# A minibinder for a nesprin-1 spectrin repeat region

The starting design is a 73-residue minibinder with three helices, set against a helical surface of the nesprin-1 spectrin repeats region domain-containing protein from Rotaria magnacalcarata. The target sequence may be just one domain of that protein.

Target: MEILNKKQGNLAQTEQLFQEYKRKIHDEKIIATIEGLLPELTRKAQNYGQLRKKDDQTSKGFNAYCECVRKTLKSAALDLKTKEHMLQETLDNWKVYLSSYDQLERWLNEGDQVLQRSSQEKLVSSNGFILNAVLSLK

Starting design: SEKELRKELKKILYKLRAIVKYMMKMGHNSPEIIDLLRRIDEILAELSAADGDDDEELKKELEKEIDEKLDFN

Backbone model:
């Protein structure tokens, strides 16, 4: 029962990990698109403000709006980068967990085979040929 | 020219607007993100007032461009 419950929990965690990987790909595209557009916004807004320099009040208001948009989007991109790093760390931990689980399974199987081989050696010295034939049919 | 700079700013802002809407669609709905859409629309309204143009077709075109870029590989 515990082994079956662990396998069911691992499957659910794997499905959750796949959904998080899909979100990671979408977040990377969002970040890249924002990072490509923000320098253009900054440069174009500065050029536009210079053309309108004769109206200081209007120029200050427009530049303040663009700067607010820039800072908010930069903060949002940073938040997405932080989430991406946390997700990558989660994925890396899962890789280690799955690899360790496979290694443990192999060690248990190898340990069982060594114990069976030692038992076969004792049985061979005392009539283990029939047991050996049955084991080799697997 | 000033009209050309307003047109380039509108294009950038409509693309950013589309990204913000996409972020909200994907569940990034913090109050700061929701307010960002309003702030972008305020800047676009100021630029459109100077031109007197109807930007609805440009807005839809750039929104479709961003949605396709972000939804498909």
């Amino acid at each position: 029962m515990e082994i079956l419950n662990k396998k069911q929990g691992n499957l659910a965690q794997t499905e959750q990990l796949f959904q998080e990987y899909k979100r990671k790909i979408h977040d990377e595209k969002i970040i890249a698109t924002i990072e490509g557009l923000l320098p253009e916004l900054t440069r174009k807004a500065q050029n536009y403000g210079q053309l309108r320099k004769k109206d200081d009040q209007t120029s200050k208001g427009f530049n303040a709006y663009c700067e607010c948009v820039r800072k908010t989007l930069k903060s949002a991109a940073l938040d997405l980068k932080t989430k991406e790093h946390m997700l990558q760390e989660t994925l890396d931990n899962w890789k280690v967990y799955l690899s360790s689980y496979d290694q443990l399974e192999r060690w248990l199987n190898e340990g069982d085979q060594v114990l069976q081989r030692s038992s076969q050696e004792k049985l061979v010295s005392s009539n283990g040929f029939i047991l050996n034939a049955v084991l080799s049919l697997k | 020219s000033e009209k050309e700079l307003r047109k380039e700013l509108k294009k950038i802002l409509y693309k950013l607007r589309a990204i913000v809407k996409y972020m909200m669609k994907m569940g990034h709905n913090s109050p700061e993100i929701i307010d960002l859409l309003r702030r972008i629309d305020e800047i676009l309204a100021e630029l459109s007032a100077a031109d007197g143009d109807d930007d609805e077709e440009l807005k839809k075109e750039l929104e479709k461009e961003i949605d396709e870029k972000l939804d498909f590989n």

Binder helix 1 lays L5, L9, I12, L13, L16 and I19 along the target from Y48 to T33. Helix 2 adds L36, I40, I43 and L47 against a stretch from target L73 to F62, and on to Y48. The binder's C-terminal end lies by target K29 and I30.

All structures and binding outcomes here are predictions drawn from modeled interfaces, and none is a measurement. Edits always name binder residues. Each step is made on the current lead, the best design so far, and is compared with it.

## 1. L5V, I12Q and L36F

In helix 1, L5 rests on target N47, Y48 and L51, and I12 on target E40, L41 and K44. In helix 2, L36 meets target V69, T72 and L73. The variant is a poorer predicted binder. V5 keeps its partners, Q12 trades target K44 for L37, and F36 shifts to target T72 and A76. Lost hydrophobic packing may be the cause, but no single edit can be blamed.

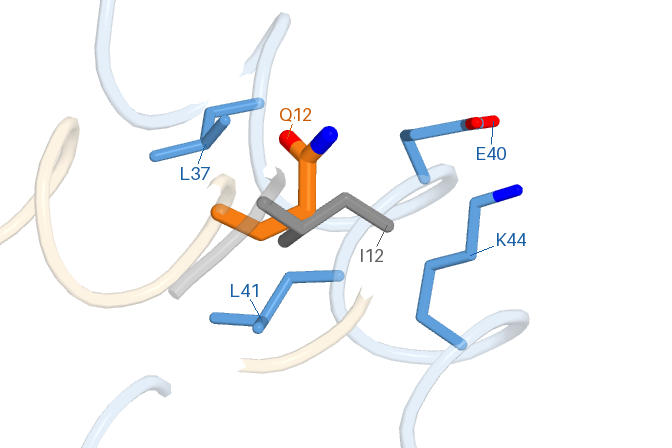
I12Q by target L37, E40, L41 and K44, with the old side chain gray, the new one orange and target residues blue. Each close-up shows one of several predicted models, with close polar atoms joined by dashes; only those that persist from model to model count as bonds in the text.

## 2. L9Q

L9 in helix 1 nestles among target K44, A45, Y48 and F62. Glutamine here makes a much poorer predicted binder, with no reliable placement on the target. A polar amide probably pays to shed water without finding partners in this largely nonpolar pocket.

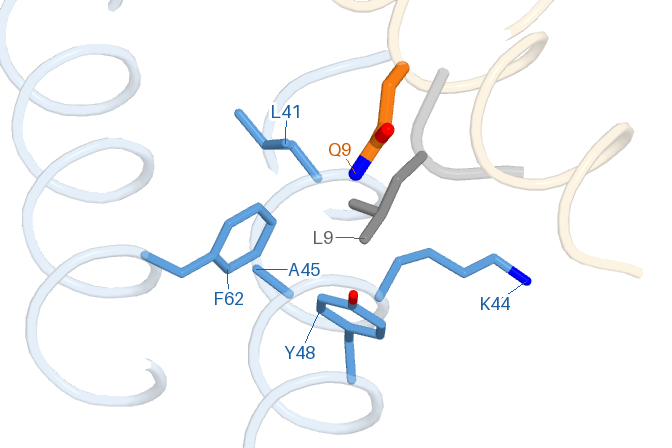
L9Q laid onto the earlier pose, with target L41, K44, A45, Y48 and F62.

## 3. L47Q

L47 in helix 2 leans on the rings of target Y48 and F62. The result is a poorer predicted binder whose position on the target is uncertain. These rings also contact binder L9, so the two leucines likely form one hydrophobic cluster that glutamine disrupts.

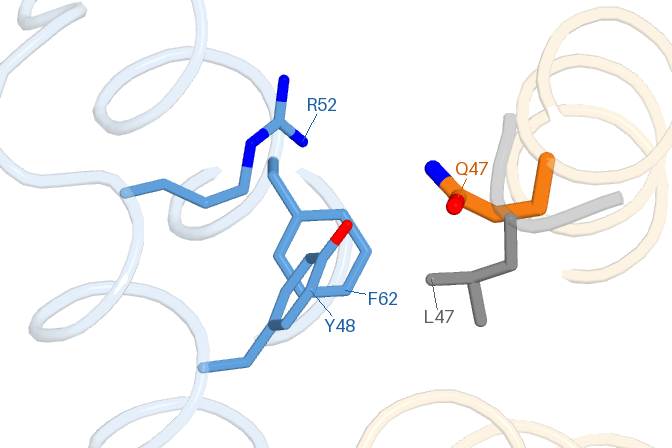
L47Q laid onto the earlier pose, with target Y48, R52 and F62.

## 4. H28Y, L37K and D71G

Loop residue H28 hydrogen-bonds to target D27 and touches target L80. Binder L37 in helix 2 has no lasting target contact, and D71 in the tail grazes target H26. Together the edits give a poorer predicted binder. Y28 keeps the histidine's contacts, while K37 and G71 have no steady partner. The contacts do little to explain the loss.

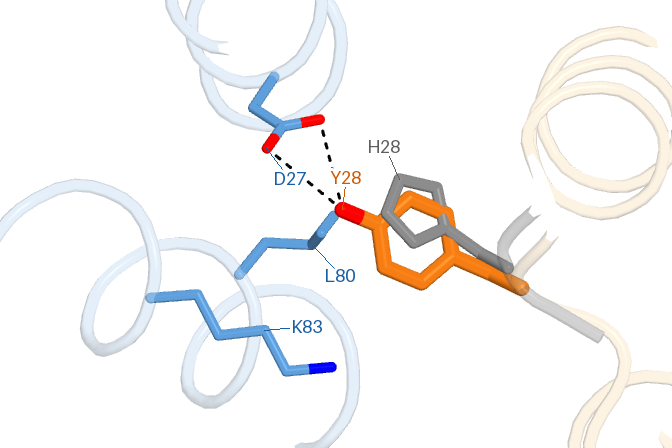
H28Y with target D27, L80 and K83.

## 5. L47D

Aspartate replaces the leucine that lies against target Y48 and F62. This is a far poorer predicted binder, and it has no dependable pose. Burying a charge beside these rings probably costs even more than burying glutamine's neutral amide.

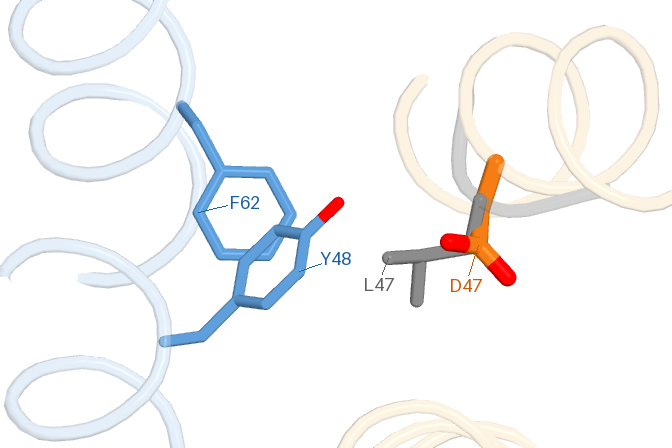
L47D laid onto the earlier pose, with target Y48 and F62.

## 6. L36F

This edit now comes alone, at the leucine facing target V69, T72 and L73. It yields a poorer predicted binder. F36 reaches the same residues, but binder I40 loses target V69, and binder I43 loses target C66. The bulky ring may prop helix 2 away from the surface.

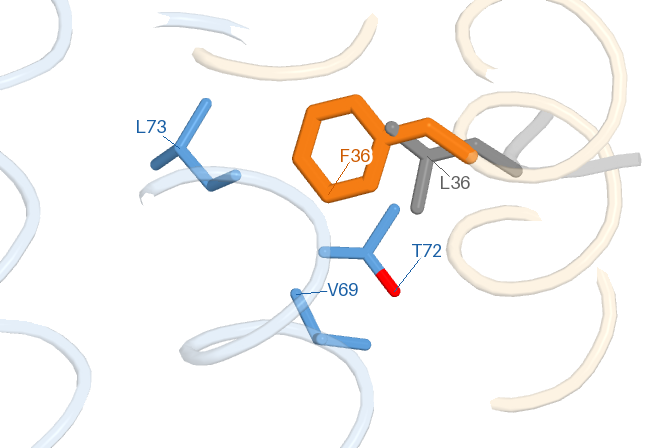
L36F with target V69, T72 and L73.

## 7. H28Y

Only the loop histidine by target D27 and L80 changes. The variant is about level with the current lead as a predicted binder and is not kept. Tyrosine preserves both the hydrogen bond and the packing. The loss in step 4 therefore probably involves L37K, D71G or the combination.

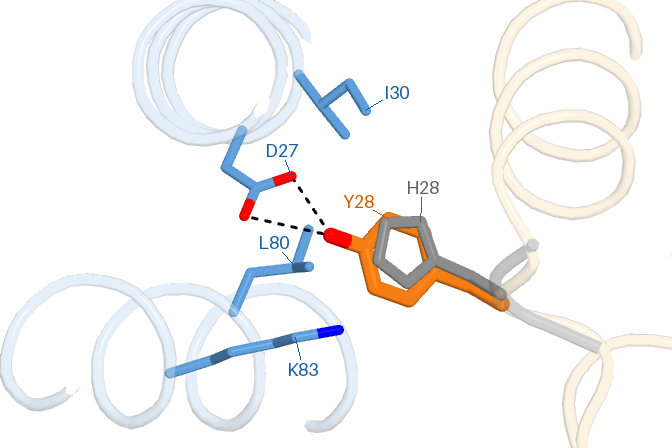
H28Y with target D27, I30, L80 and K83.

## 8. M23I

M23 in helix 1 lies against target I30. Isoleucine gives a better predicted binder, which becomes the current lead. I23 only brushes target I30, I34 and L80, but its neighbors rearrange: binder Y22 moves its hydrogen bond from target H26 to E28, binder M26 meets target Y21, and binder H28 lets go of target D27. The stiffer, branched side chain may seat this end of the helix better, though its own contacts do not explain the gain.

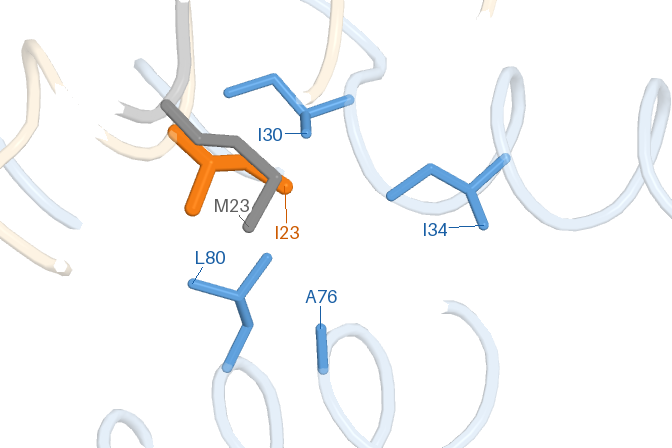
M23I with target I30, I34, A76 and L80.

## 9. I12V

I12 sits against target E40, L41 and K44. Shortening it to valine produces a poorer predicted binder. V12 has the same partners, so the missing carbon may simply leave a looser fit. The contacts of binder Y22 and M26 gained in step 8 also disappear.

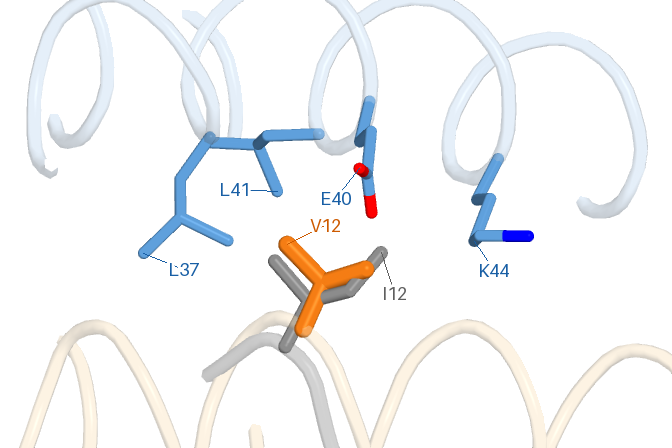
I12V with target L37, E40, L41 and K44.

## 10. I43L

I43 in helix 2 contacts target F62, Y65 and C66. The variant is neither a better nor a poorer predicted binder, so the current lead stays. Leucine covers the same patch, and binder E42 gains packing and a hydrogen bond with target Y65, while some contacts near the end of helix 1 vanish. Either aliphatic shape seems to fit.

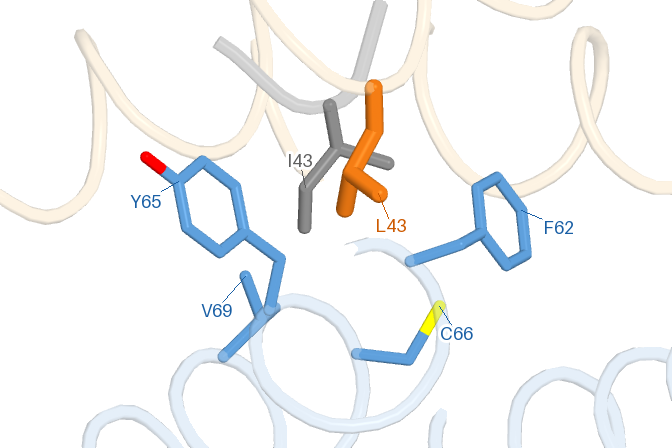
I43L with target F62, Y65, C66 and V69.

## 11. I12L, E32D and L36I

I12 meets target E40, L41 and K44. In helix 2, E32 skims target T72, and L36 contacts target V69, T72 and L73. A much poorer predicted binder results. L12 loses target K44, while D32 and I36 keep their predecessors' partners. Altered branching may spoil the fit, and aspartate is less suited to helices than glutamate, but these effects cannot be separated.

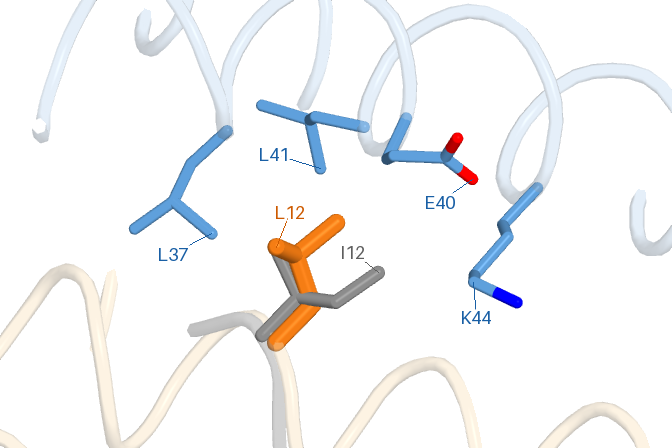
I12L with target L37, E40, L41 and K44.

## 12. L36A, I43L and L44I

All three edits fall in helix 2. L36 touches target V69, T72 and L73, I43 touches target F62, Y65 and C66, and L44 has no steady target partner. The combination is a better predicted binder and becomes the current lead. A36 reaches only target T72, L43 keeps its patch, and I44 stays off the target. Binder R39 and E42 now engage target Y65.

A small residue at 36 may let the helix settle closer, which would fit the loss with phenylalanine. I43L alone made little difference, but neither L36A nor L44I is isolated, so the credit goes to the set.

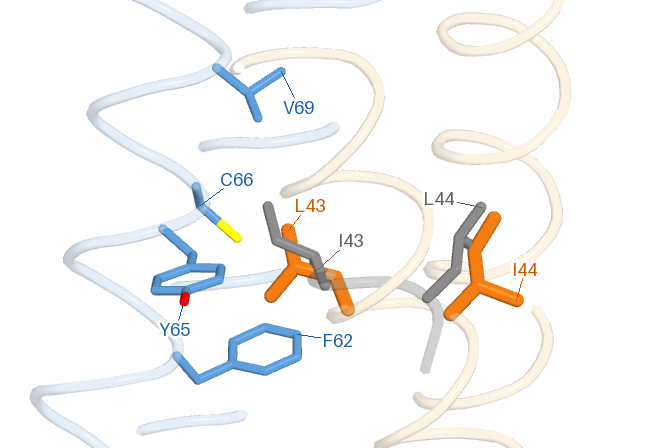
I43L and L44I with target F62, Y65, C66 and V69.

## 13. Y22H

In the current lead, Y22 in helix 1 no longer holds a steady target contact. With histidine, the design is a better predicted binder and takes over as the current lead. H22 only grazes target H26 and I30. A smaller ring may be easier to accommodate, but such light contact leaves the gain largely unexplained.

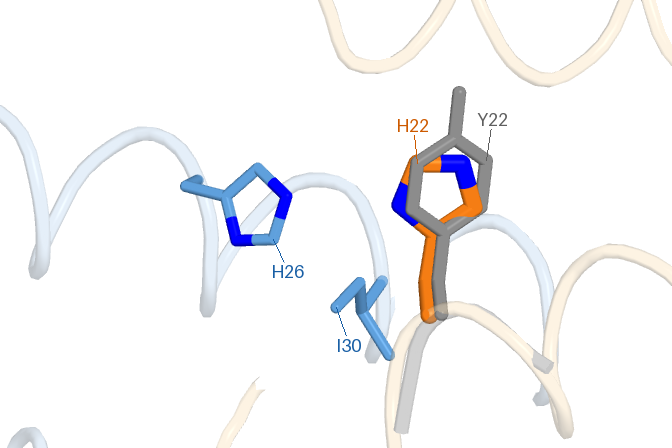
Y22H with target H26 and I30.

## 14. E42Y

E42 in helix 2 lies against target Y65 and hydrogen-bonds to it. Tyrosine makes an equally good predicted binder, near enough, and is not carried forward. Y42 keeps the packing without the hydrogen bond, so contact between the rings may make up the difference.

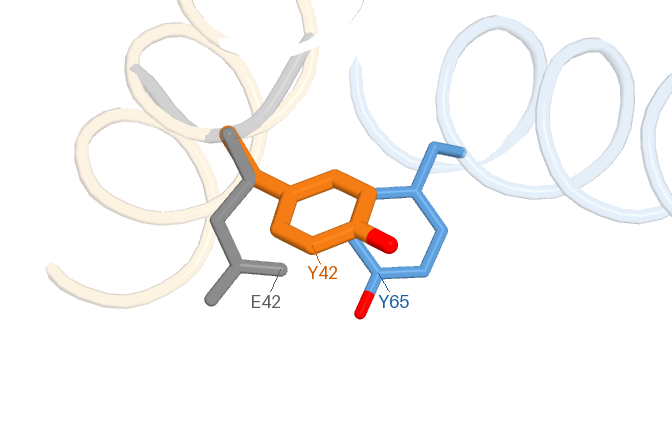
E42Y with target Y65.

## 15. E42F

Phenylalanine replaces the same glutamate beside target Y65. As a predicted binder the design is essentially unchanged, and E42 stays. F42 also rests on the target ring, and its side chain cannot form the hydrogen bond, which suggests that this bond is dispensable.

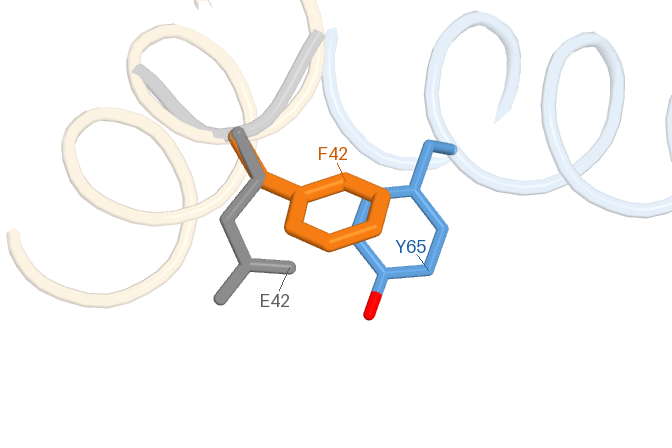
E42F with target Y65.

## 16. L47P

L47 still contacts target Y48 and F62. Proline leaves the design a poorer predicted binder. P47 makes no lasting contact with the target. As with glutamine and aspartate, the likely cost is the loss of leucine's packing, and proline may also distort helix 2.

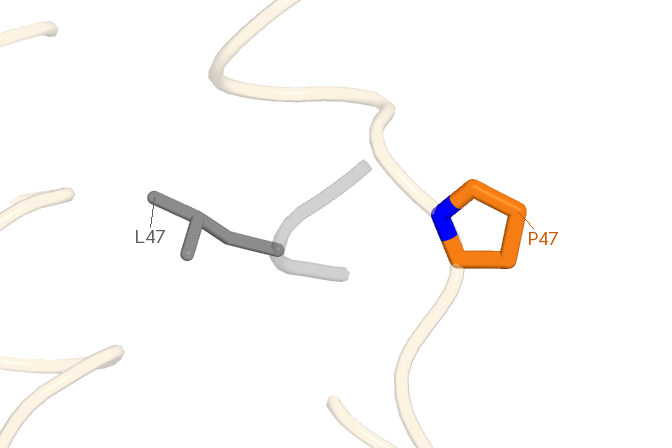
L47P, with the old binder laid onto the new pose and no target residue near enough to draw.

## 17. R6Y, I66K and L70I

R6 in helix 1 rests on target Y48. In helix 3, I66 brushes target T33, and L70 contacts target K29 and I30. The variant is a comparable predicted binder and is not kept. Y6 reaches target Y48 and L51, and binder H22 gains a hydrogen bond to the backbone of target K24. K66 and I70 lose steady target contact, and binder E46 loses its salt bridge to target R52. Gains and losses may cancel.

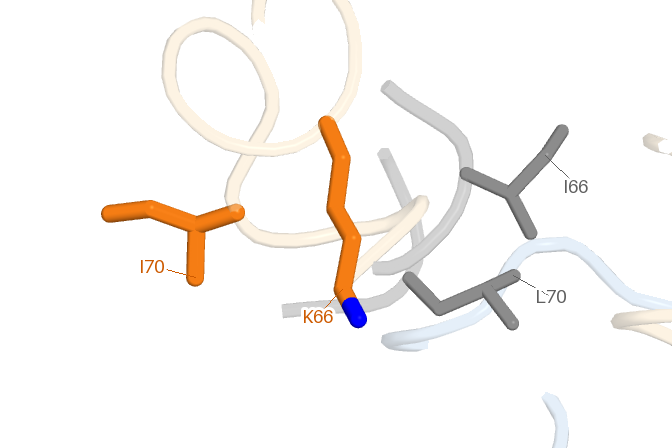
L70I and I66K, with the old binder laid onto the new pose and no target residue near enough to draw.

## 18. R6K, L16N and L47A

R6 touches target Y48, L16 in helix 1 sits among target L37, L38 and L73, and L47 meets target Y48 and F62. The outcome is a far poorer predicted binder with no trustworthy pose. Asparagine brings a polar group to a leucine-lined site, and alanine is probably too short to cover the rings. Both are plausible causes, though none of the edits is tested alone.

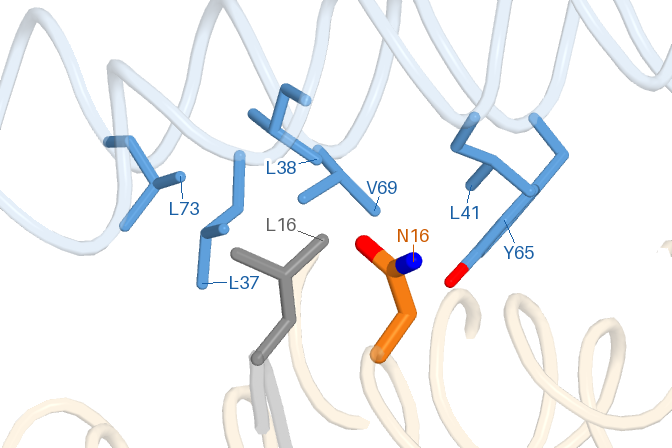
L16N with target L37, L38, L41, Y65, V69 and L73.

## 19. L43Y

L43 lies against target F62, Y65 and C66. Tyrosine turns the design into a much poorer predicted binder. Y43 hydrogen-bonds to the backbone of target Y65 and touches Y65 and V69, but leaves F62 and C66. The ring seems too large for a site that takes isoleucine or leucine, and the new hydrogen bond does not compensate.

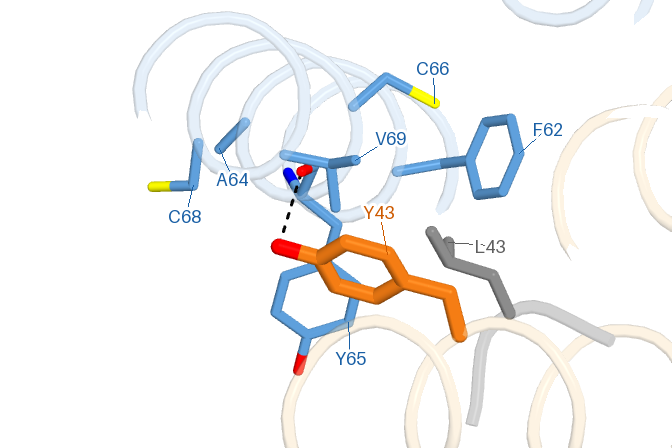
L43Y with target F62, A64, Y65, C66, C68 and V69.

## The best design and what the target wants

The best design comes from step 13 and carries Y22H, M23I, L36A, I43L and L44I. It is a far better predicted binder than the start, with a confidently modeled interface.

Final design: SEKELRKELKKILYKLRAIVKHIMKMGHNSPEIIDALRRIDELIAELSAADGDDDEELKKELEKEIDEKLDFN

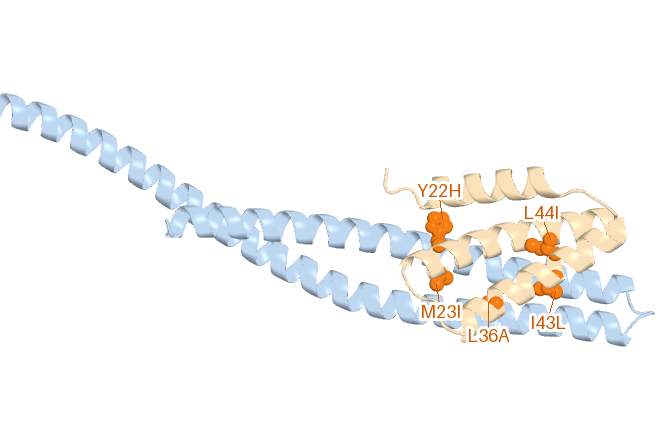
The final complex, with the target pale blue, the binder pale orange and side chains that differ from the start as orange spheres.

The predictions favor a closely fitted aliphatic face on helices 1 and 2. The clearest anchors are binder L9 and L47, both against target Y48 and F62. Binder position 12 does best as isoleucine by target L41, and position 43 takes leucine or isoleucine by target F62, Y65 and C66. Binder L16, among the target's leucines, also looks worth keeping, although it was changed only in combination.

Farther along the face, the predictions favor isoleucine at binder position 23, histidine at 22, and alanine at 36 when accompanied by L43 and I44. Position 42 accepts glutamate or an aromatic ring beside target Y65, and position 28 accepts histidine or tyrosine. The changes to avoid are polar or charged groups at the leucine anchors, proline at 47, trimming I12 to valine, and bulky rings at 36 or 43.